Engineer: The target is a DUF7674 domain-containing protein from Enterobacterales: MNKRIQEYVEELASFSDEISAELSTSVEYWKPEYPPVILLFSQLGKAIVRSILNLDENNKRILFQYIEAGMISDNDELAVAVATGLVEALVTATDDNQYLWEIIEKELGEKSKEHALAWKDFGQ

The starting nanobody, numbered sequentially rather than by an antibody scheme, is: EVQLVESGGGLVQPGGSLRLSCAASGFPVSARMMSWVRQAPGKGLEWIGRIGILGTLEYNPSLKSLVTISRDNSKNTLYLQMNSLRAEDTATYYCATGVSSSRLDLNFEYWGQGTTVTVSS

Predicted starting complex, target first:
């Protein structure tokens, strides 16, 4: 796992204990290796959905700004992991919950929302 | 139940070194992002730094040259190594973890009771 991805997921985990628990569980399962990057990002996206109602408005805004920063990263591996792992998981994890999807859609940044809506149209 | 207990504080001369310990119980210290915070007498809280689940370290830029954070997973213990101590490093030192609904830097859910460091000649 490259250093940019390690730093990114550690900061992402700092947003909630639910995200931290998911990161910890994945690291322990794959030890002594690192988790597969796309799988890890998908798991973290699902954890974000599980924690979204427990975050205050400012924390949600900062979290989704951070996701957008990953989408536009000059590190290709990170940008792909955010797009295809994390953002697509946000869509999939809210497939049966319009209320949660509306919260997610409201918070998504420009590139994140574009990707999420394209994925939602493709898979639905 | 999450518990954090700091130890290793005491009196030290200027220029000295000290290692503080934070014994964690109720969870593996490697399973959470762990932070050190200090409070000098009559002052506000000051964030020292943190160690992440993957071992990523981040420090307060003003303290980075003086401190090193580490952990020993077999002892479930977090450490703060402090070097070249000065009188202004006199403070109560806390370890902390957990994120509430607000992710402000010092808004941790769980705190130790602290250990006092006095730097005096």
């Amino acid at each position: 796992m490259n250093k940019r991805i390690q730093e990114y997921v550690e900061e992402l985990a700092s947003f909630s204990d639910e995200i931290s628990a998911e990161l910890s569980t994945s690291v322990e399962y794959w030890k002594p290796e690192y988790p597969p990057v796309i799988l890890l990002f998908s798991q973290l996206g699902k954890a974000i959905v599980r924690s979204i109602l427990n975050l205050d408005e400012n924390n949600k805004r900062i979290l989704f700004q951070y996701i957008e920063a990953g989408m536009i990263s000059d590190n290709d591996e990170l940008a792909v992991a955010v797009a295809t792992g994390l953002v697509e998981a946000l869509v999939t994890a809210t497939d049966d919950n319009q209320y949660l999807w509306e919260i997610i859609e409201k918070e998504l940044g420009e590139k994140s929302k574009e990707h999420a809506l394209a994925w939602k149209d493709f898979g639905q | 139940e999450v518990q954090l207990v700091e130890s290793g504080g005491g009196l030290v001369q200027p220029g000295g070194s000290l290692r503080l310990s934070c014994a964690a119980s109720g969870f593996p210290v490697s399973a959470r992002m762990m932070s050190w915070v200090r409070q000098a007498p009559g002052k506000g809280l000051e964030w020292i730094g943190r160690i992440g689940i993957l071992g990523t370290l981040e420090y307060n830029p003003s303290l980075k040259s003086l401190v090193t954070i580490s952990r020993d997973n077999s002892k479930n213990t977090l450490y703060l190594q402090m070097n070249s101590l000065r009188a202004e490093d006199t403070a109560t030192y806390y370890c902390a973890t957990g994120v509430s609904s607000s992710r402000l830097d010092l808004n941790f859910e769980y705190w130790g009771q602290g250990t006092t460091v006095t730097v005096s000649s």

Analyst: All the structures and effects discussed here are computed predictions, not measurements.

Engineer: The first round is R50N+G55R in CDR2. Binder R50 forms a salt bridge with target E11, and the G55 backbone hydrogen-bonds to target E10. What happens?

Analyst: Predicted binding is reduced, so the starting design remains the parent sequence. Both interactions disappear and the nanobody shifts on the target. Either substitution could be responsible.

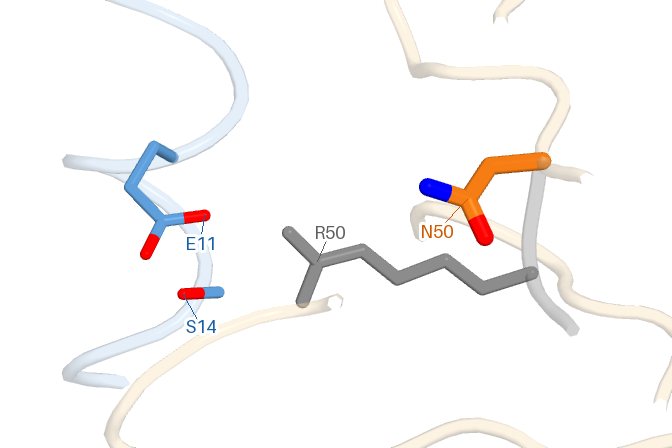
R50N near target E11 and S14, with the old side chain gray, the new one orange and target residues blue. Dashes in these pictures mark polar contacts in a single prediction; the description keeps to bonds found in a majority of the models.

Engineer: What about M33N in CDR1, where the methionine rests against target E10 and S14?

Analyst: It is predicted to be advantageous and joins the parent sequence. N33 hydrogen-bonds to the backbone of target E10, and binder S100 gains hydrogen bonds to target S14. The smaller, polar side chain may let CDR3 settle against the target.

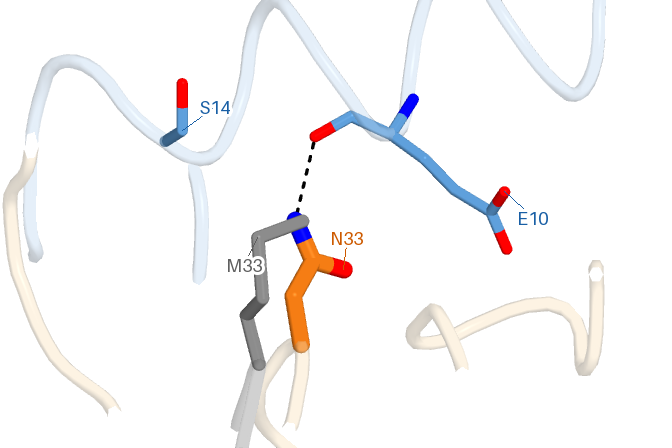
M33N with target E10 and S14.

Engineer: N33D+R103G changes that asparagine, bonded to target E10, and a CDR3 arginine that pairs with target E11. How does it fare?

Analyst: Predicted binding is greatly reduced, and no reliable binding arrangement emerges. Aspartate cannot donate asparagine's hydrogen bond, and both substitutions make the binder more negative beside acidic residues, so both may contribute.

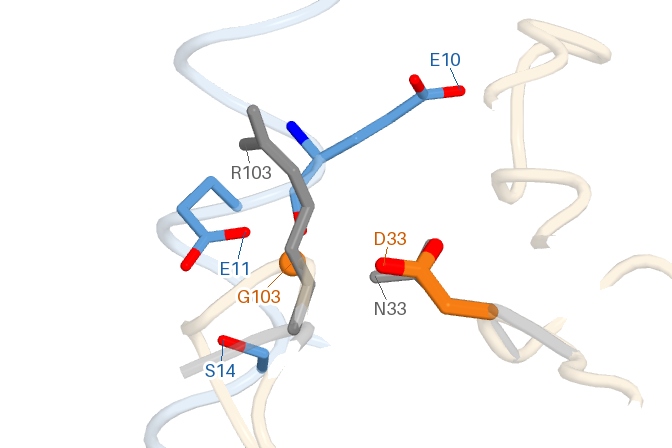
N33D+R103G overlaid on the parent's pose, with target E10, E11 and S14.

Engineer: And R103K alone, at that salt bridge to target E11?

Analyst: Predicted binding is essentially unchanged, and the parent sequence keeps arginine. Lysine only grazes E11, suggesting that this salt bridge is dispensable, at least while the positive charge remains.

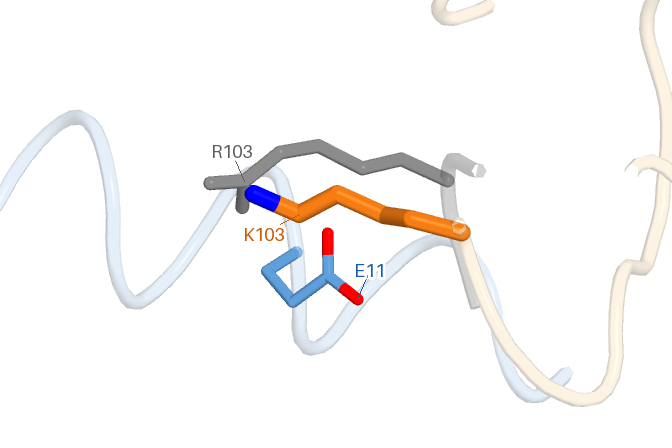
R103K with target E11.

Engineer: Next is N33I+G52K. N33 bonds to the backbone of target E10, while G52 in CDR2 just brushes that glutamate.

Analyst: The pair is predicted to be severely damaging. The nanobody cannot be placed with confidence. Isoleucine lacks the hydrogen-bonding amide and lysine may not fit where glycine sits, but their effects cannot be separated.

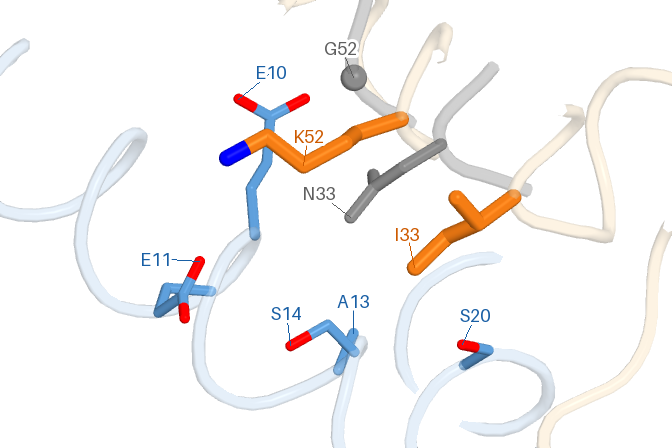
N33I+G52K with target E10, E11, A13, S14 and S20.

Engineer: What does T56I do? This CDR2 threonine hydrogen-bonds to target E10 through both backbone and side chain.

Analyst: It is predicted to be tolerated, though it is not carried forward. Isoleucine keeps the backbone bond and lies against target K3, Q6, E7 and E10. That packing may offset the missing hydroxyl.

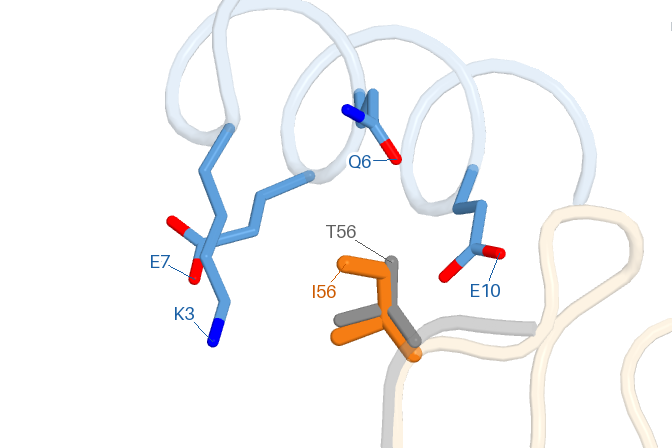
T56I with target K3, Q6, E7 and E10.

Engineer: How about E58Y, at a CDR2 position with no consistent target contact?

Analyst: Predicted binding stays about the same, so E58 remains. Tyrosine hydrogen-bonds to target E10 and binder V99 meets target D17, but binder S100 loses a bond to target S14. The gains and loss may cancel.

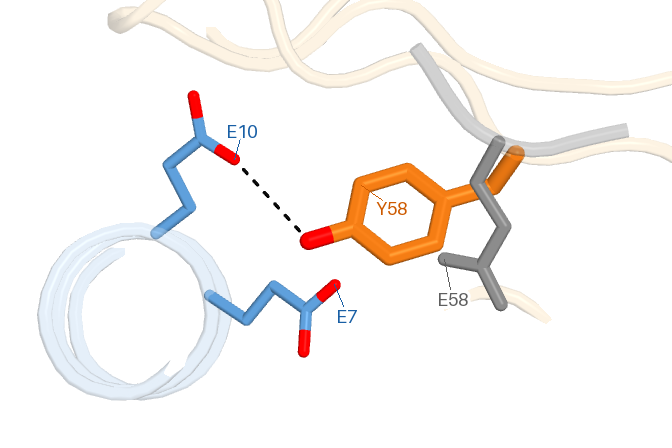
E58Y with target E7 and E10.

Engineer: N33H replaces the asparagine bonded to the backbone of target E10. What is the effect?

Analyst: Predicted binding is sharply reduced. Histidine keeps that bond, adds another to E10 and presses against target E10 and A13, yet binder S100 loses its bonds to target S14. The ring probably disturbs CDR3, so extra local contacts need not mean a better interface.

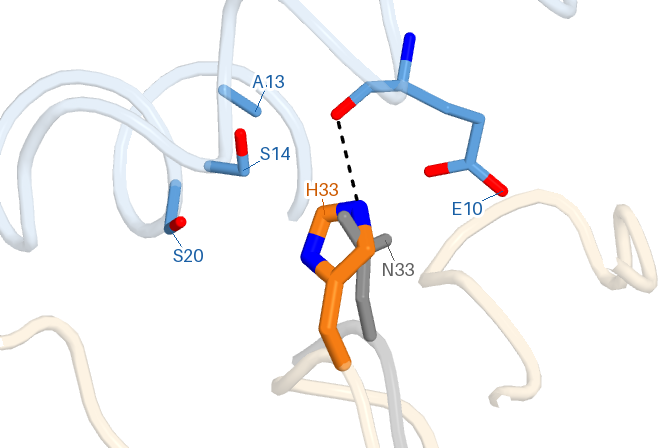
N33H with target E10, A13, S14 and S20.

Engineer: And T56Y, at the threonine whose backbone and hydroxyl both engage target E10?

Analyst: That is predicted to be damaging. Tyrosine lies against target K3 and E7 but gives up the bonds to E10. Since the tolerated isoleucine keeps the backbone bond, losing it is the likelier cost.

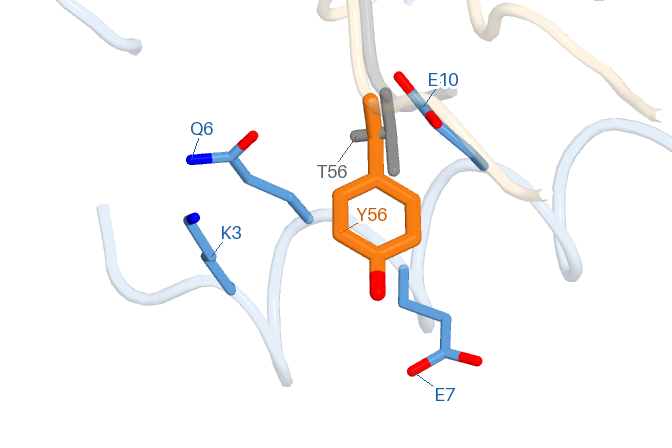
T56Y with target K3, Q6, E7 and E10.

Engineer: What of A31Q+G52H? A31 in CDR1 lightly contacts target S20 and S24, and G52 skims target E10.

Analyst: Together they leave predicted binding much reduced, with no dependable placement on the target. Crowding at position 52 is plausible, although the glutamine could also contribute.

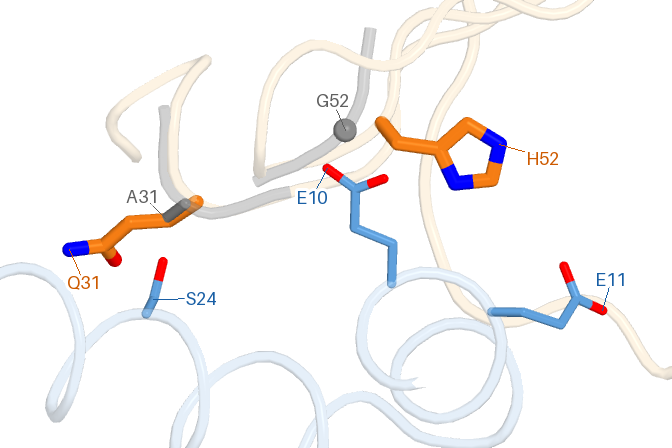
A31Q+G52H with target E10, E11 and S24.

Engineer: G55Y+S100D alters two residues that bond through their backbones, G55 to target E10 and S100 in CDR3 to target S14. What follows?

Analyst: This combination is predicted to be highly damaging. Y55 retains its bond, whereas D100 scarcely reaches S14. An added negative charge may unsettle CDR3 on this acidic surface, but the tyrosine cannot be ruled out.

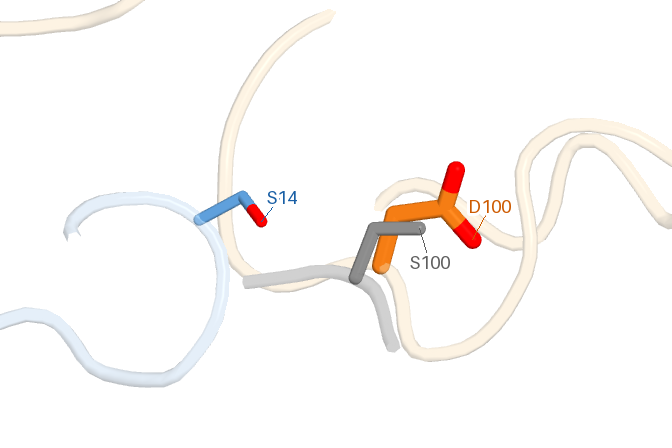
S100D with target S14.

Engineer: Next comes I53S in CDR2. The isoleucine nestles against target S20, L23 and S24, and its backbone bonds to target E10.

Analyst: Predicted binding is greatly reduced, and the modelled arrangement becomes uncertain. Serine is probably too small and polar to replace the hydrophobic fit against that helix.

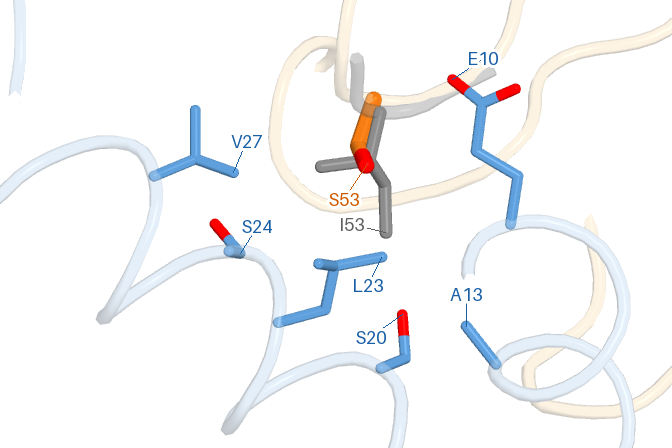
I53S overlaid on the parent's pose, with target residues including E10, S20, L23 and S24.

Engineer: What about G52Y alone, where glycine sits at the edge of target E10?

Analyst: It is predicted to be severely damaging, and no convincing complex forms. This isolates position 52 and agrees with the lysine and histidine pairs. The loop likely needs glycine's small size or backbone flexibility.

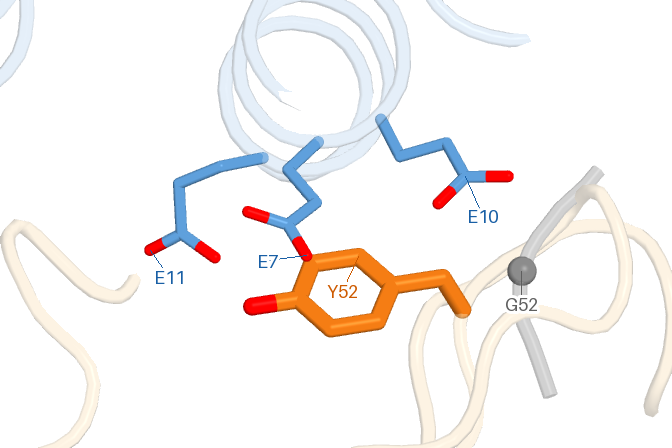
G52Y with target E7, E10 and E11.

Engineer: R50H replaces the arginine that forms a salt bridge with target E11. How does that compare?

Analyst: Predicted binding is reduced. Like asparagine earlier, histidine makes no lasting target contact. Being shorter than arginine and mostly neutral, it presumably cannot sustain the charge pairing.

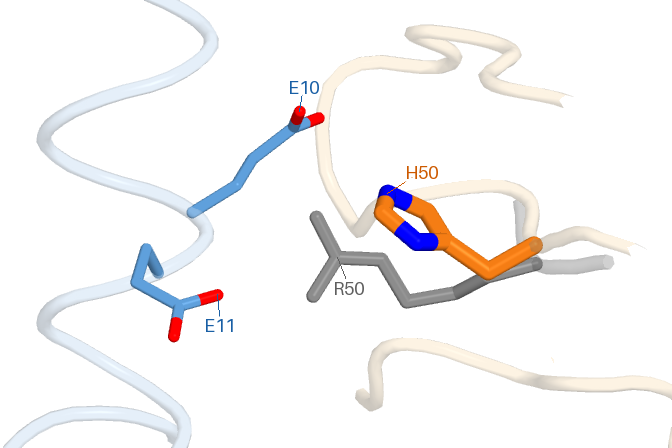
R50H with target E10 and E11.

Engineer: And S102G in CDR3, where serine makes only glancing contact with target E11?

Analyst: Predicted binding is improved, and the parent sequence now carries M33N+S102G. Glycine lightly contacts target E11, S14 and F15, while binder V99 gains packing against target D17 and binder S100 loses one bond to S14. These contacts do not clearly explain the gain, though glycine may ease the loop's turn.

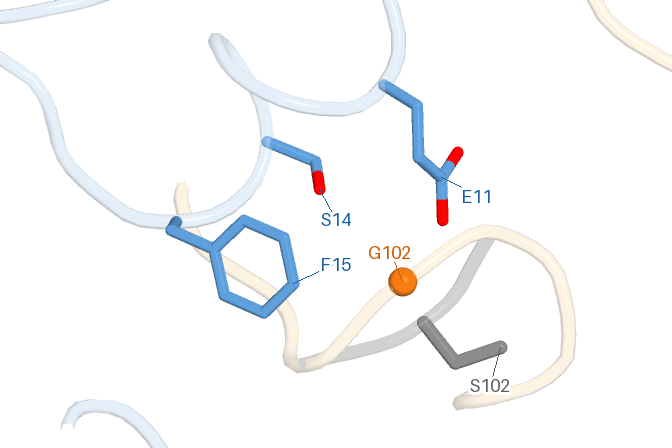
S102G with target E11, S14 and F15.

Engineer: N33L+T56E changes two residues that both hydrogen-bond to target E10. What happens?

Analyst: The pair is predicted to be strongly damaging. L33 rests on target A13 and S14, and E56 forms a salt bridge with target K3 but approaches the like-charged E7. Neither hydrogen-bonds to E10, and CDR3 loses bonds to target S14 and N59. Those losses probably outweigh the new contacts, with neither substitution singled out.

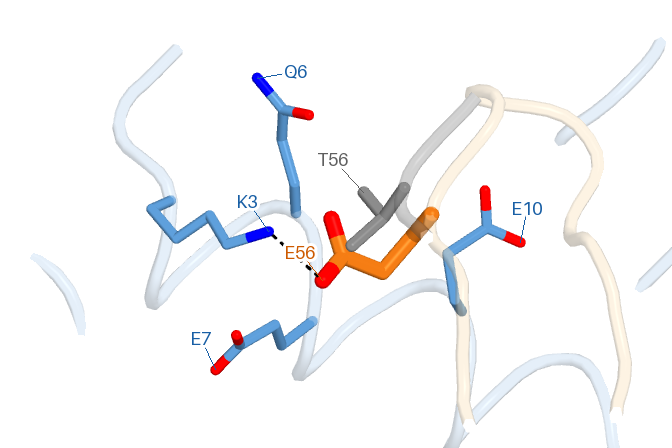
T56E with target K3, Q6, E7 and E10.

Engineer: What about R32K+R103K? R32 in CDR1 forms a salt bridge with target D17, and R103 now bonds to target E11 through its backbone.

Analyst: This is predicted to be advantageous, and both enter the parent sequence. K32 only brushes target D17 and S20, and K103 hardly meets E11, while the backbone of binder S100 gains a bond to target N59. The loops may seat better. R103K alone is neutral in an earlier parent, but the background differs, so the credit remains uncertain.

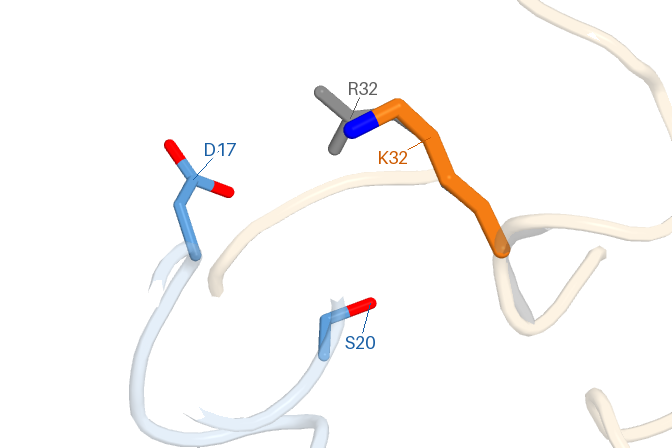
R32K with target D17 and S20.

Engineer: And I53R, at the isoleucine that covers target S20, L23 and S24 and bonds through its backbone to E10?

Analyst: Predicted binding is drastically reduced, with no trustworthy docking arrangement. A long, charged side chain seems to suit this patch no better than small, polar serine.

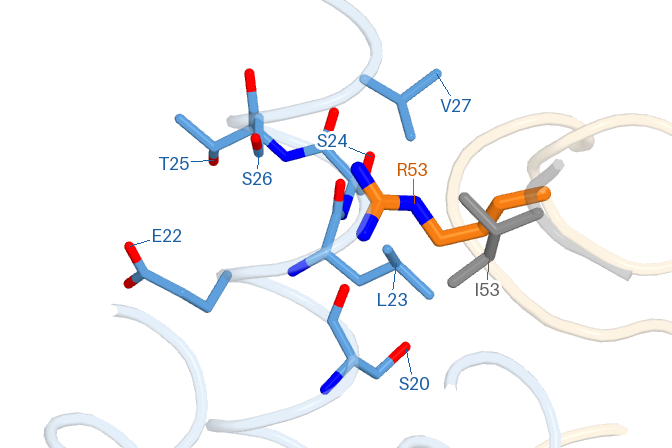
I53R overlaid on the parent's pose, with target residues including S20, L23, S24 and V27.

Engineer: Which design is best overall?

Analyst: The one carrying R32K+M33N+S102G+R103K, with a confidently modelled interface and predicted binding greatly improved over the start: EVQLVESGGGLVQPGGSLRLSCAASGFPVSAKNMSWVRQAPGKGLEWIGRIGILGTLEYNPSLKSLVTISRDNSKNTLYLQMNSLRAEDTATYYCATGVSSGKLDLNFEYWGQGTTVTVSS

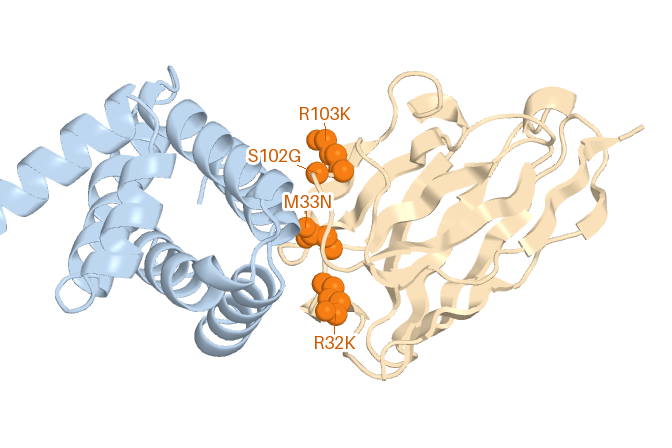
The final complex, with the target pale blue, the binder pale orange and side chains that differ from the start as orange spheres.

Engineer: So what does this target want from a binder?

Analyst: The predictions favor a CDR2 whose backbone, from I53 through T56, hydrogen-bonds to target E10. Hydrophobic I53 covers target S20, L23 and S24, and L54, which is never varied, lies against target Q6, E10, V27 and Y34. Glycine suits binder position 52, arginine at 50 reaches target E11, and 56 accepts threonine or isoleucine.

In the other loops, they favor asparagine at 33 to bond with the E10 backbone, glycine at 102, and lysines together at 32 and 103, with CDR3 hydrogen-bonding to target S14 and N59. They argue against bulk at 52, histidine at 33, serine or arginine at 53, tyrosine at 56 and losing the R50 salt bridge. Added acidic residues also look unfavorable on this acidic surface, though that evidence comes only from paired substitutions.